The target is a HEPN domain-containing protein from Rhizobium.

Target sequence: MSNEYPGSNANPLEVLDLANAYSRASKLLFRKGQKQIALSIAPARMCAIHAIELYLNAFLRHEGVAPEDIRGRLHDLAEPTFVDKLKLRKKTAQHLEAMTAKREYLISRYAPERTSEHTELTRLTATLAEVMAKVGKHLHSTSSGGHRPSSLRTTTELSSHFGWNAGDGTKERAPKRPDILQDKLPAESSGPSHL

Starting nanobody, numbered sequentially along its chain: EVKLVESGGGLVQPGGSLRLSCAASGFTHSYYVMGWYRQTPGKQRDLVADIGSYGVTNYGDSVKGRFTISRDNTKNTVYLQMNSLKPEDTAVYYCAAYRFSNPDKRYWGQGTQVTVSS

Backbone model:
């Protein structure tokens, strides 16, 4: 049952917790970067964009979308269901569309020569904050079990689970390069004809 | 089945204007990028302009500032306002639609001729 694509067995609230972790990471990285130096901010952008995607995926999982259908979306952040059901503001919908159209998740990871195509940073942080708040509210207000977010109850459990002294068991056991696996999809390597 | 029907092509003098329209029907999803490509004989189709459902636009370099794409989502129709037309704009103009999640599957109209000539 668990040999499917990574994340297939996560419930929506577990995906939400992962999104929250990337959101916190992006905030730390923004503090370390220099706003006027685009490459110093690129890691923060990557984490913020990834957090946005994970929030929207948690929403889709909550709505009953299968993991394989989410994977087939090729980082499409502009799904109208998000805008309609989460009541996203027009500027947020436009920003999600812009990030998707220019594939900013790839630019921030791989294209140091294309930093001029980055969307505006204050807009990115506003989009992240709105998506985080509205997805969190939606999942908690419509959860059938009255489930609390895992982040509210996991501090001790995470510490015991990972074990401070088991360094080789932390992030190296199954290092995935999700950006490599997903960023090498045929659409990216074949290049859209309109570029 | 997705169908795209263009209209508004024709013959116009240099410096003139035309407005192209493309009406879509048969969309199976709630979101498509729509736009215009153009082709002269023996060349590839080149992007002229496209627009997403939330209004994000993209223009080819040779038409920036002269052409404006717009969209009416209630009619599933996109418009291309072409101003300051030049003989180099002479081409068959094709309406196209695709989804960001499946960019290799594109739907095309039959094309409409635009001729800029004295």
């Amino acid at each position: 049952m668990s040999n499917e694509y990574p994340g297939s067995n996560a419930n929506p609230l577990e995906v939400l917790d992962l999104a929250n972790a990337y959101s916190r990471a992006s905030k730390l990285l923004f503090r370390k970067g220099q706003k006027q130096i685009a490459l110093s901010i690129a890691p923060a952008r990557m984490c913020a964009i990834h957090a946005i995607e994970l929030y929207l995926n948690a929403f889709l999982r909550h709505e009953g979308v299968a993991p394989e259908d989410i994977r087939g979306r090729l980082h499409d952040l502009a799904e109208p269901t998000f805008v309609d059901k989460l009541k996203l503001r027009k500027k947020t919908a436009q920003h999600l569309e812009a990030m998707t159209a220019k594939r900013e998740y790839l630019i921030s990871r791989y294209a140091p020569e294309r930093t001029s195509e980055h969307t505006e940073l204050t807009r990115l942080t506003a989009t992240l904050a709105e998506v985080m708040a509205k997805v969190g509210k939606h999942l908690h207000s419509t959860s059938s079990g009255g489930h609390r977010p895992s982040s509210l109850r996991t501090t001790t459990e995470l510490s015991s689970h990972f074990g401070w002294n088991a360094g080789d068991g932390t992030k190296e056991r199954a290092p995935k390069r999700p950006d490599i696996l997903q960023d090498k999809l045929p659409a990216e390597s074949s290049g859209p004809s309109h570029l | 089945e997705v169908k795209l029907v263009e209209s508004g092509g024709g013959l116009v003098q240099p410096g003139g204007s035309l407005r192209l329209s493309c009406a879509a029907s048969g969309f199976t999803h709630s979101y498509y990028v729509m736009g215009w490509y153009r082709q002269t004989p023996g060349k590839q189709r080149d992007l002229v302009a496209d627009i997403g459902s939330y209004g994000v636009t993209n223009y080819g370099d040779s038409v920036k500032g002269r052409f404006t794409i717009s969209r009416d989502n209630t009619k599933n129709t996109v418009y291309l306002q072409m101003n300051s037309l030049k003989p180099e704009d002479t081409a068959v103009y094709y309406c196209a639609a695709y989804r960001f999640s499946n960019p290799d599957k594109r739907y095309w109209g039959q094309g409409t001729q635009v001729t800029v000539s004295s």

All structures and binding changes here come from computer modelling, not from measurement.

## Candidate 1

What does Ser53His do in the binder's CDR2?

Result: It is predicted to strengthen binding, and this candidate becomes the parent. Histidine keeps serine's backbone hydrogen bond to target Glu97 and also reaches target Pro80. The ring's added packing may help, though the pose shifts and other contacts change too.

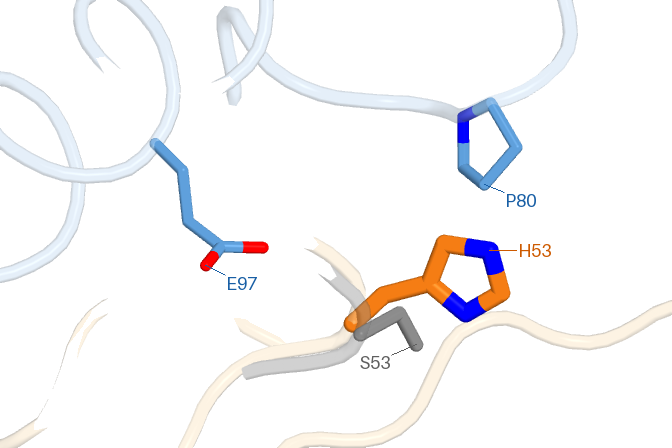
Ser53His, with the old side chain in gray, the new in orange, and target Pro80 and Glu97 in blue. Only one of the repeated predictions is pictured each time, with dashes for its possible hydrogen bonds; the text follows the consensus of the predictions, so the two can differ.

## Candidate 2

How does a larger ring, His53Tyr, compare?

Result: Predicted binding is about the same, so the parent stays. In a different pose, tyrosine retains the backbone bond to target Glu97 but loses the contact with Pro80.

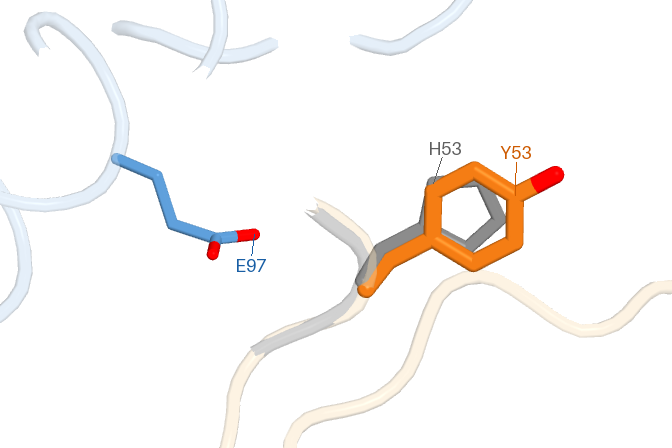
His53Tyr beside target Glu97.

## Candidate 3

What happens next door with Tyr54Asn?

Result: The change is predicted to weaken binding greatly. The parent's Tyr54 lies against target Pro80, Val83, Ala93, Gln94 and Glu97, with backbone hydrogen bonds to Gln94 and Glu97. The variant cannot be placed reliably, probably because small, polar asparagine cannot cover this partly nonpolar helical surface.

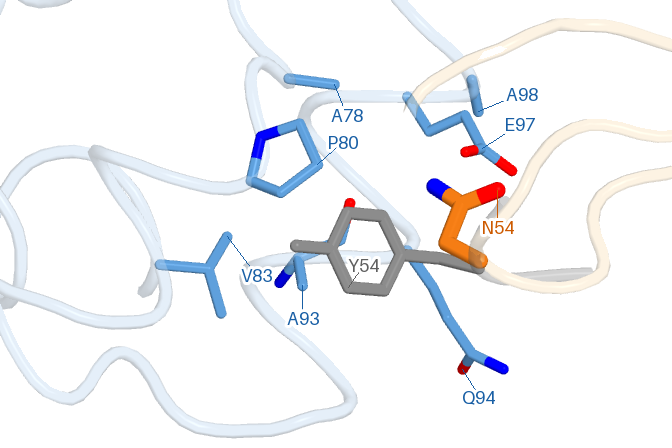
Tyr54Asn on the parent's pose, with target Pro80, Val83, Ala93, Gln94 and Glu97.

## Candidate 4

What if Tyr31Arg puts a positive charge in CDR1?

Result: Binding is predicted to stay level, and the change is not kept. Both side chains touch target Pro80, but arginine trades a hydrogen bond to target Glu97 for a salt bridge with Asp84, perhaps an even exchange.

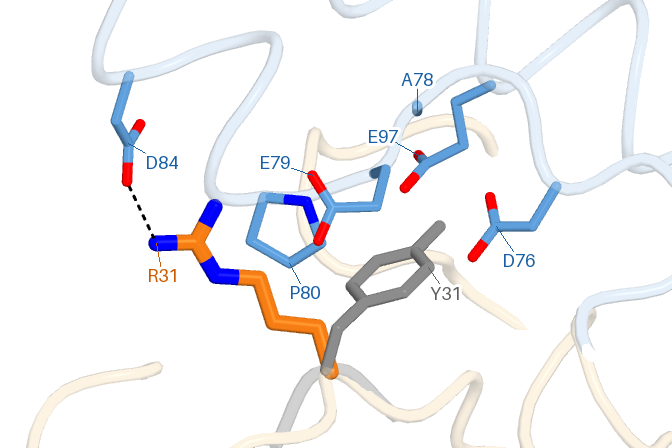
Tyr31Arg near target Pro80, Asp84 and Glu97.

## Candidate 5

How does Gly55Asn/Pro103Ile, spanning CDR2 and CDR3, fare?

Result: The pair leaves predicted binding much as it was, and the parent stands. Asn55 preserves glycine's backbone bond to target Glu97. Ile103 gives up proline's contact with target Leu74 and only grazes target Arg103. The binder's Ser101 and Asn102 now meet Leu74 instead, which may compensate.

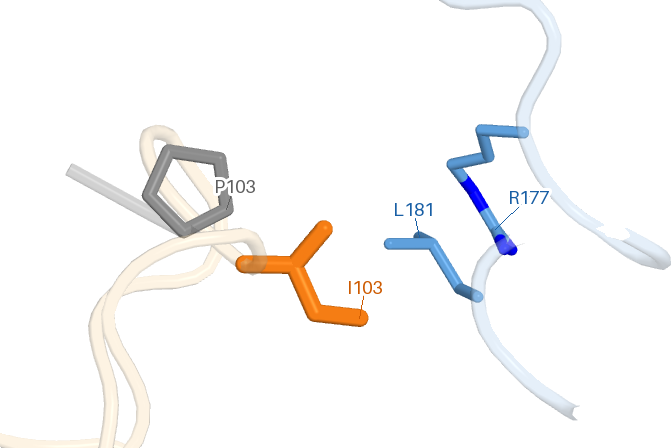
Pro103Ile with target Arg177 and Leu181.

## Candidate 6

What comes of Tyr54Thr/Ser101Asn?

Result: Together they are predicted to weaken binding sharply, and no dependable pose emerges. Threonine lacks the ring that spreads over the target's helices, while asparagine replaces a CDR3 serine resting against target Arg73. Candidate 3 suggests that losing Tyr54 could be enough, but the two effects are not separated.

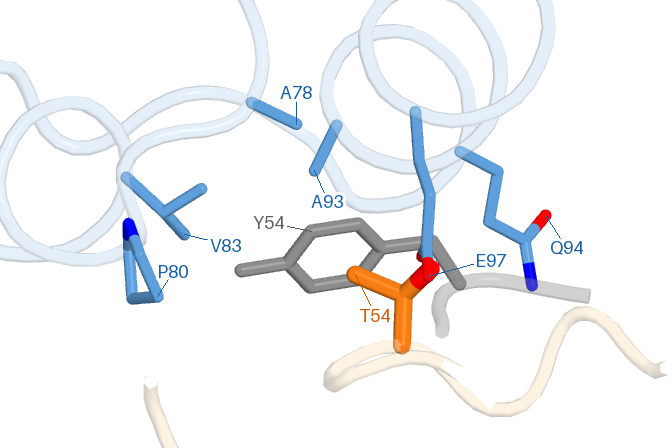
Tyr54Thr among target Pro80, Val83, Ala93, Gln94 and Glu97.

## Candidate 7

What does Gly52Arg do in CDR2?

Result: A large loss of binding is predicted. The parent's Gly52 only brushes target Glu97. Arginine could in principle pair with that acid, but the variant has no trustworthy pose, suggesting too little room for a long side chain.

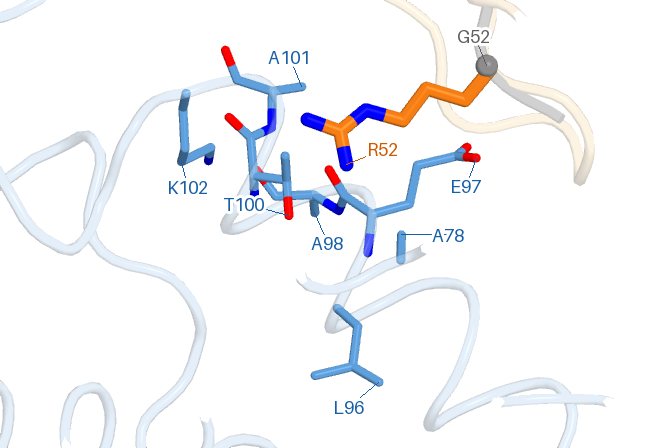
Gly52Arg on the parent's pose, near target Glu97, Thr100 and Ala101.

## Candidate 8

And a shorter, neutral side chain there, Gly52Asn?

Result: This too is predicted to weaken binding severely, leaving the binder's placement uncertain. Charge alone therefore seems an unlikely cause. The spot beside target Glu97 may need glycine's small size or its backbone freedom.

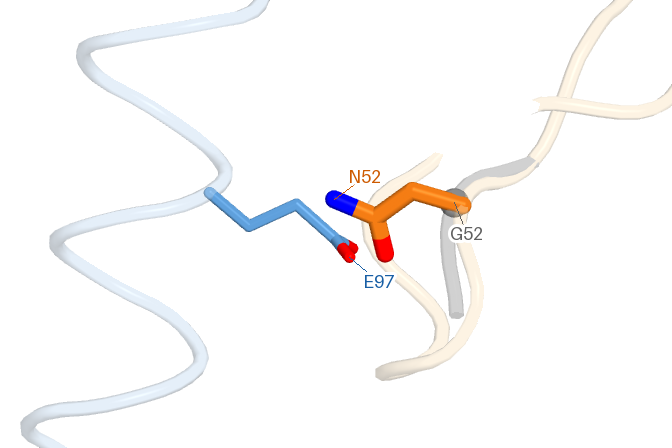
Gly52Asn on the parent's pose, beside target Glu97.

## Candidate 9

How does CDR3 respond to Arg99Asp/Lys105Ile?

Result: Predicted binding falls steeply, with no reliable pose. The parent's Arg99 forms a salt bridge with target Glu79, whereas Lys105 makes no lasting contact. Aspartate would put like charges together, a plausible cause, though neither change is tested alone.

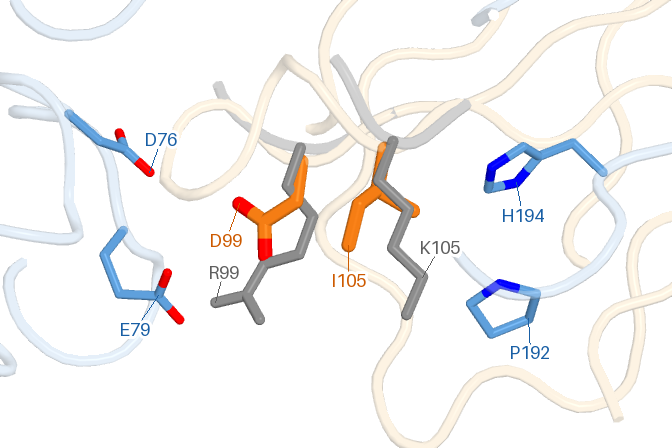
Arg99Asp/Lys105Ile on the parent's pose, with target Asp76, Glu79, Pro192 and His194.

## Candidate 10

What follows from replacing two tyrosines, Tyr54Gly/Tyr107Leu?

Result: Binding is predicted to weaken greatly, and the complex cannot be modelled with confidence. Glycine removes the side chain that covers target Val83, Ala93 and their neighbours. Tyr107 in CDR3 has no consistent target contact, so position 54 is the likelier cause.

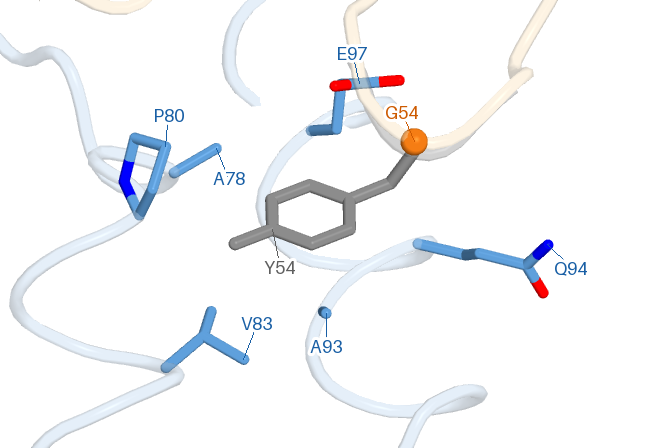
Tyr54Gly on the parent's pose, facing target Pro80, Val83, Ala93, Gln94 and Glu97.

## Candidate 11

What about exchanging one nonpolar residue for another, Val56Met?

Result: The swap is predicted to weaken binding by a wide margin. In the parent's CDR2, Val56 nestles against target Gln94, Glu97 and Ala98 and makes a backbone bond to Glu97. Methionine yields no convincing pose, perhaps because its longer chain pushes the loop off this helix.

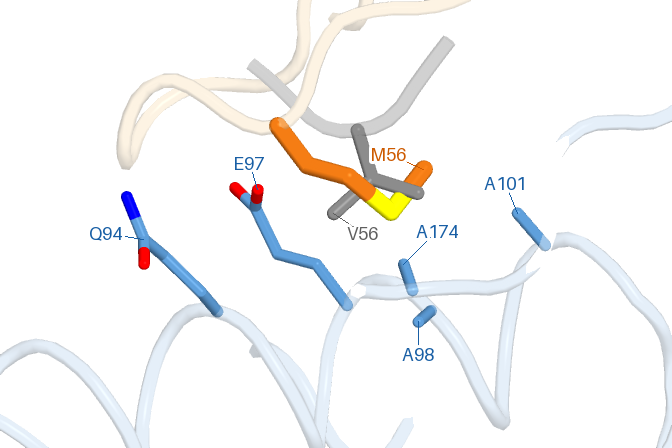
Val56Met near target Gln94, Glu97, Ala98 and Ala101.

## Candidate 12

What does adding a hydroxyl through Phe100Tyr do?

Result: It is predicted to strengthen binding and is carried forward with His53 in the new parent. Either CDR3 ring sits against target Asp76, Glu97, Thr100 and Ala101. The hydroxyl may suit these partly polar surroundings, but the pose shifts and the unchanged contacts do not explain the gain.

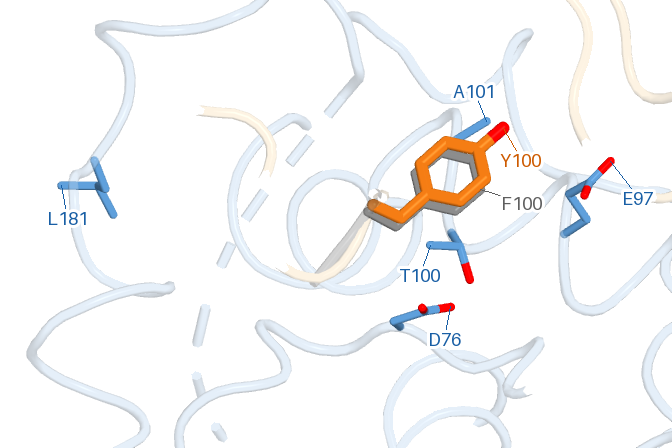
Phe100Tyr with target Asp76, Glu97, Thr100 and Ala101.

## Candidate 13

How does His29Phe in CDR1 fare?

Result: Little changes in predicted binding, so the parent is retained. Neither residue touches the target consistently. A shifted pose brings binder His53 against target Pro80 and pairs binder Arg99 with target Glu79, without a clear net benefit.

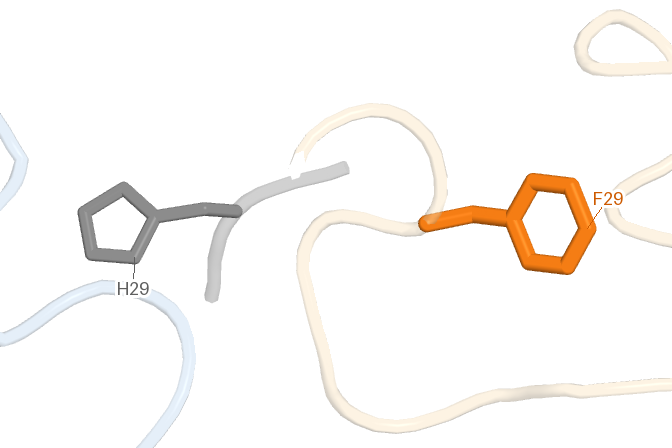
His29Phe, with no target residue close enough to draw.

## Candidate 14

What is the effect of a single methyl group, Gly52Ala?

Result: It is predicted to weaken binding greatly. Alanine presses on target Glu97, which glycine only skims, and the binder's Tyr100 loses its own contact with that residue. Alongside the arginine and asparagine results, this suggests that even a minimal side chain disturbs the fit.

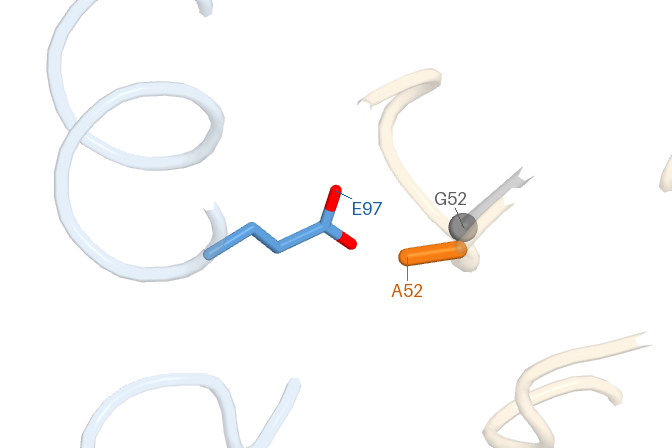
Gly52Ala beside target Glu97.

## Candidate 15

What happens with His53Tyr/Arg106Lys?

Result: The pair is predicted to weaken binding and is dropped. Position 53 keeps its backbone bond to target Glu97, and neither residue at CDR3 position 106 engages the target steadily. Binder Tyr100 gains a hydrogen bond to target Glu97 but leaves Ala101. These contacts give no clear reason for the decline.

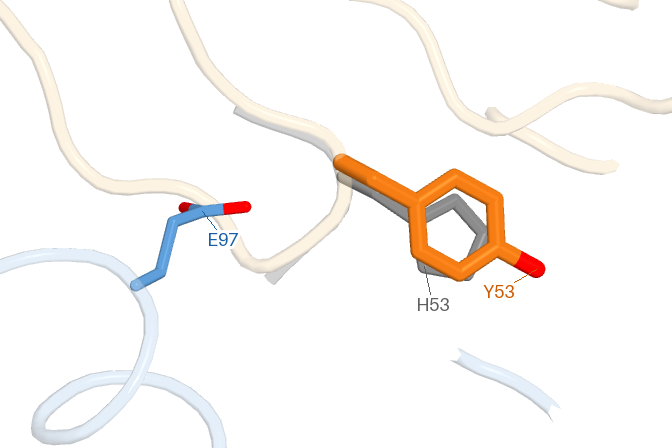
His53Tyr next to target Glu97.

## Candidate 16

How do the adjacent changes Tyr54Ile/Gly55Asn fare?

Result: Much weaker binding is predicted, with no credible pose. In the parent, both positions make backbone bonds to target Glu97, and Tyr54 also covers target Ala78, Val83 and Ala93. Since Asn55 is tolerated in candidate 5, the likelier problem is that branched isoleucine, although nonpolar, cannot replace a broad, flat ring.

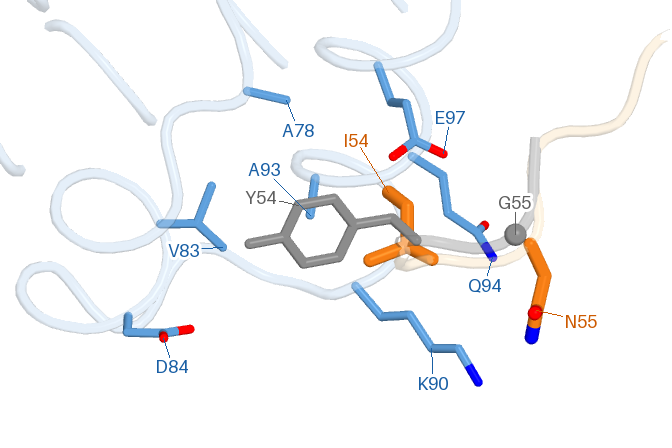
Tyr54Ile/Gly55Asn on the parent's pose, with target Ala78, Val83, Ala93, Gln94 and Glu97.

## Candidate 17

What does combining His29Phe/His53Tyr do?

Result: The combination is predicted to strengthen binding, and both changes are kept. In a different pose, Tyr53 retains histidine's backbone bond to target Glu97, adds a hydrogen bond to Asp76, and lies against Asp76, Ala78 and Pro80. Phe29 still makes no persistent target contact. Neither change helps alone (His53Tyr was tried singly on an earlier parent), so Phe29 may indirectly favor a pose that tyrosine can use.

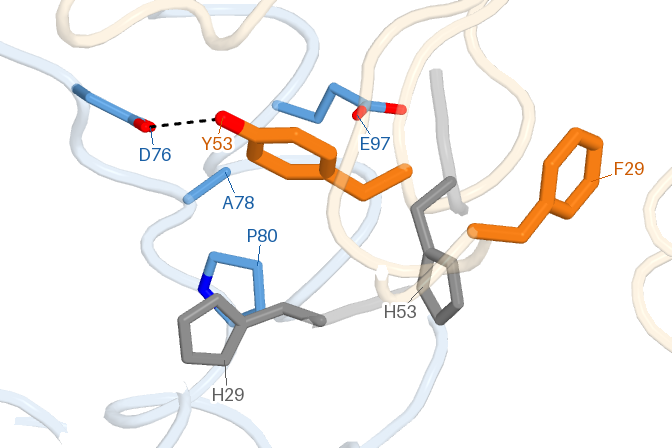
His29Phe/His53Tyr with target Asp76, Ala78, Pro80 and Glu97.

## What does this target want from a binder?

The best design carries His29Phe/Ser53Tyr/Phe100Tyr and is predicted to bind far more strongly than the start, with a confidently modelled interface.

Final sequence: EVKLVESGGGLVQPGGSLRLSCAASGFTFSYYVMGWYRQTPGKQRDLVADIGYYGVTNYGDSVKGRFTISRDNTKNTVYLQMNSLKPEDTAVYYCAAYRYSNPDKRYWGQGTQVTVSS

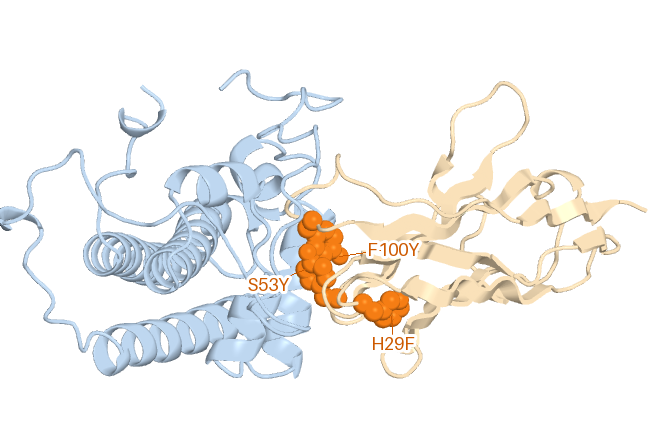
The final complex, with the target in pale blue, the binder in pale orange, and the side chains from His29Phe/Ser53Tyr/Phe100Tyr as orange spheres.

The predictions favor a CDR2 held close to target Glu97 by backbone hydrogen bonds from binder positions 53 to 56. That loop does best with glycine at 52, tyrosine at 54 over target Val83 and Ala93, and compact valine at 56. Tyrosine at 53, reaching target Asp76, is favored when paired with Phe29.

In CDR3, the predictions prefer tyrosine to phenylalanine at 100 and support keeping Arg99 opposite target Glu79. Binder positions 31, 55 and 103 appear more tolerant. The changes to avoid, each predicted to weaken binding, are adding a side chain at 52, removing the ring at 54, lengthening 56 to methionine and, less certainly, placing an acid at 99.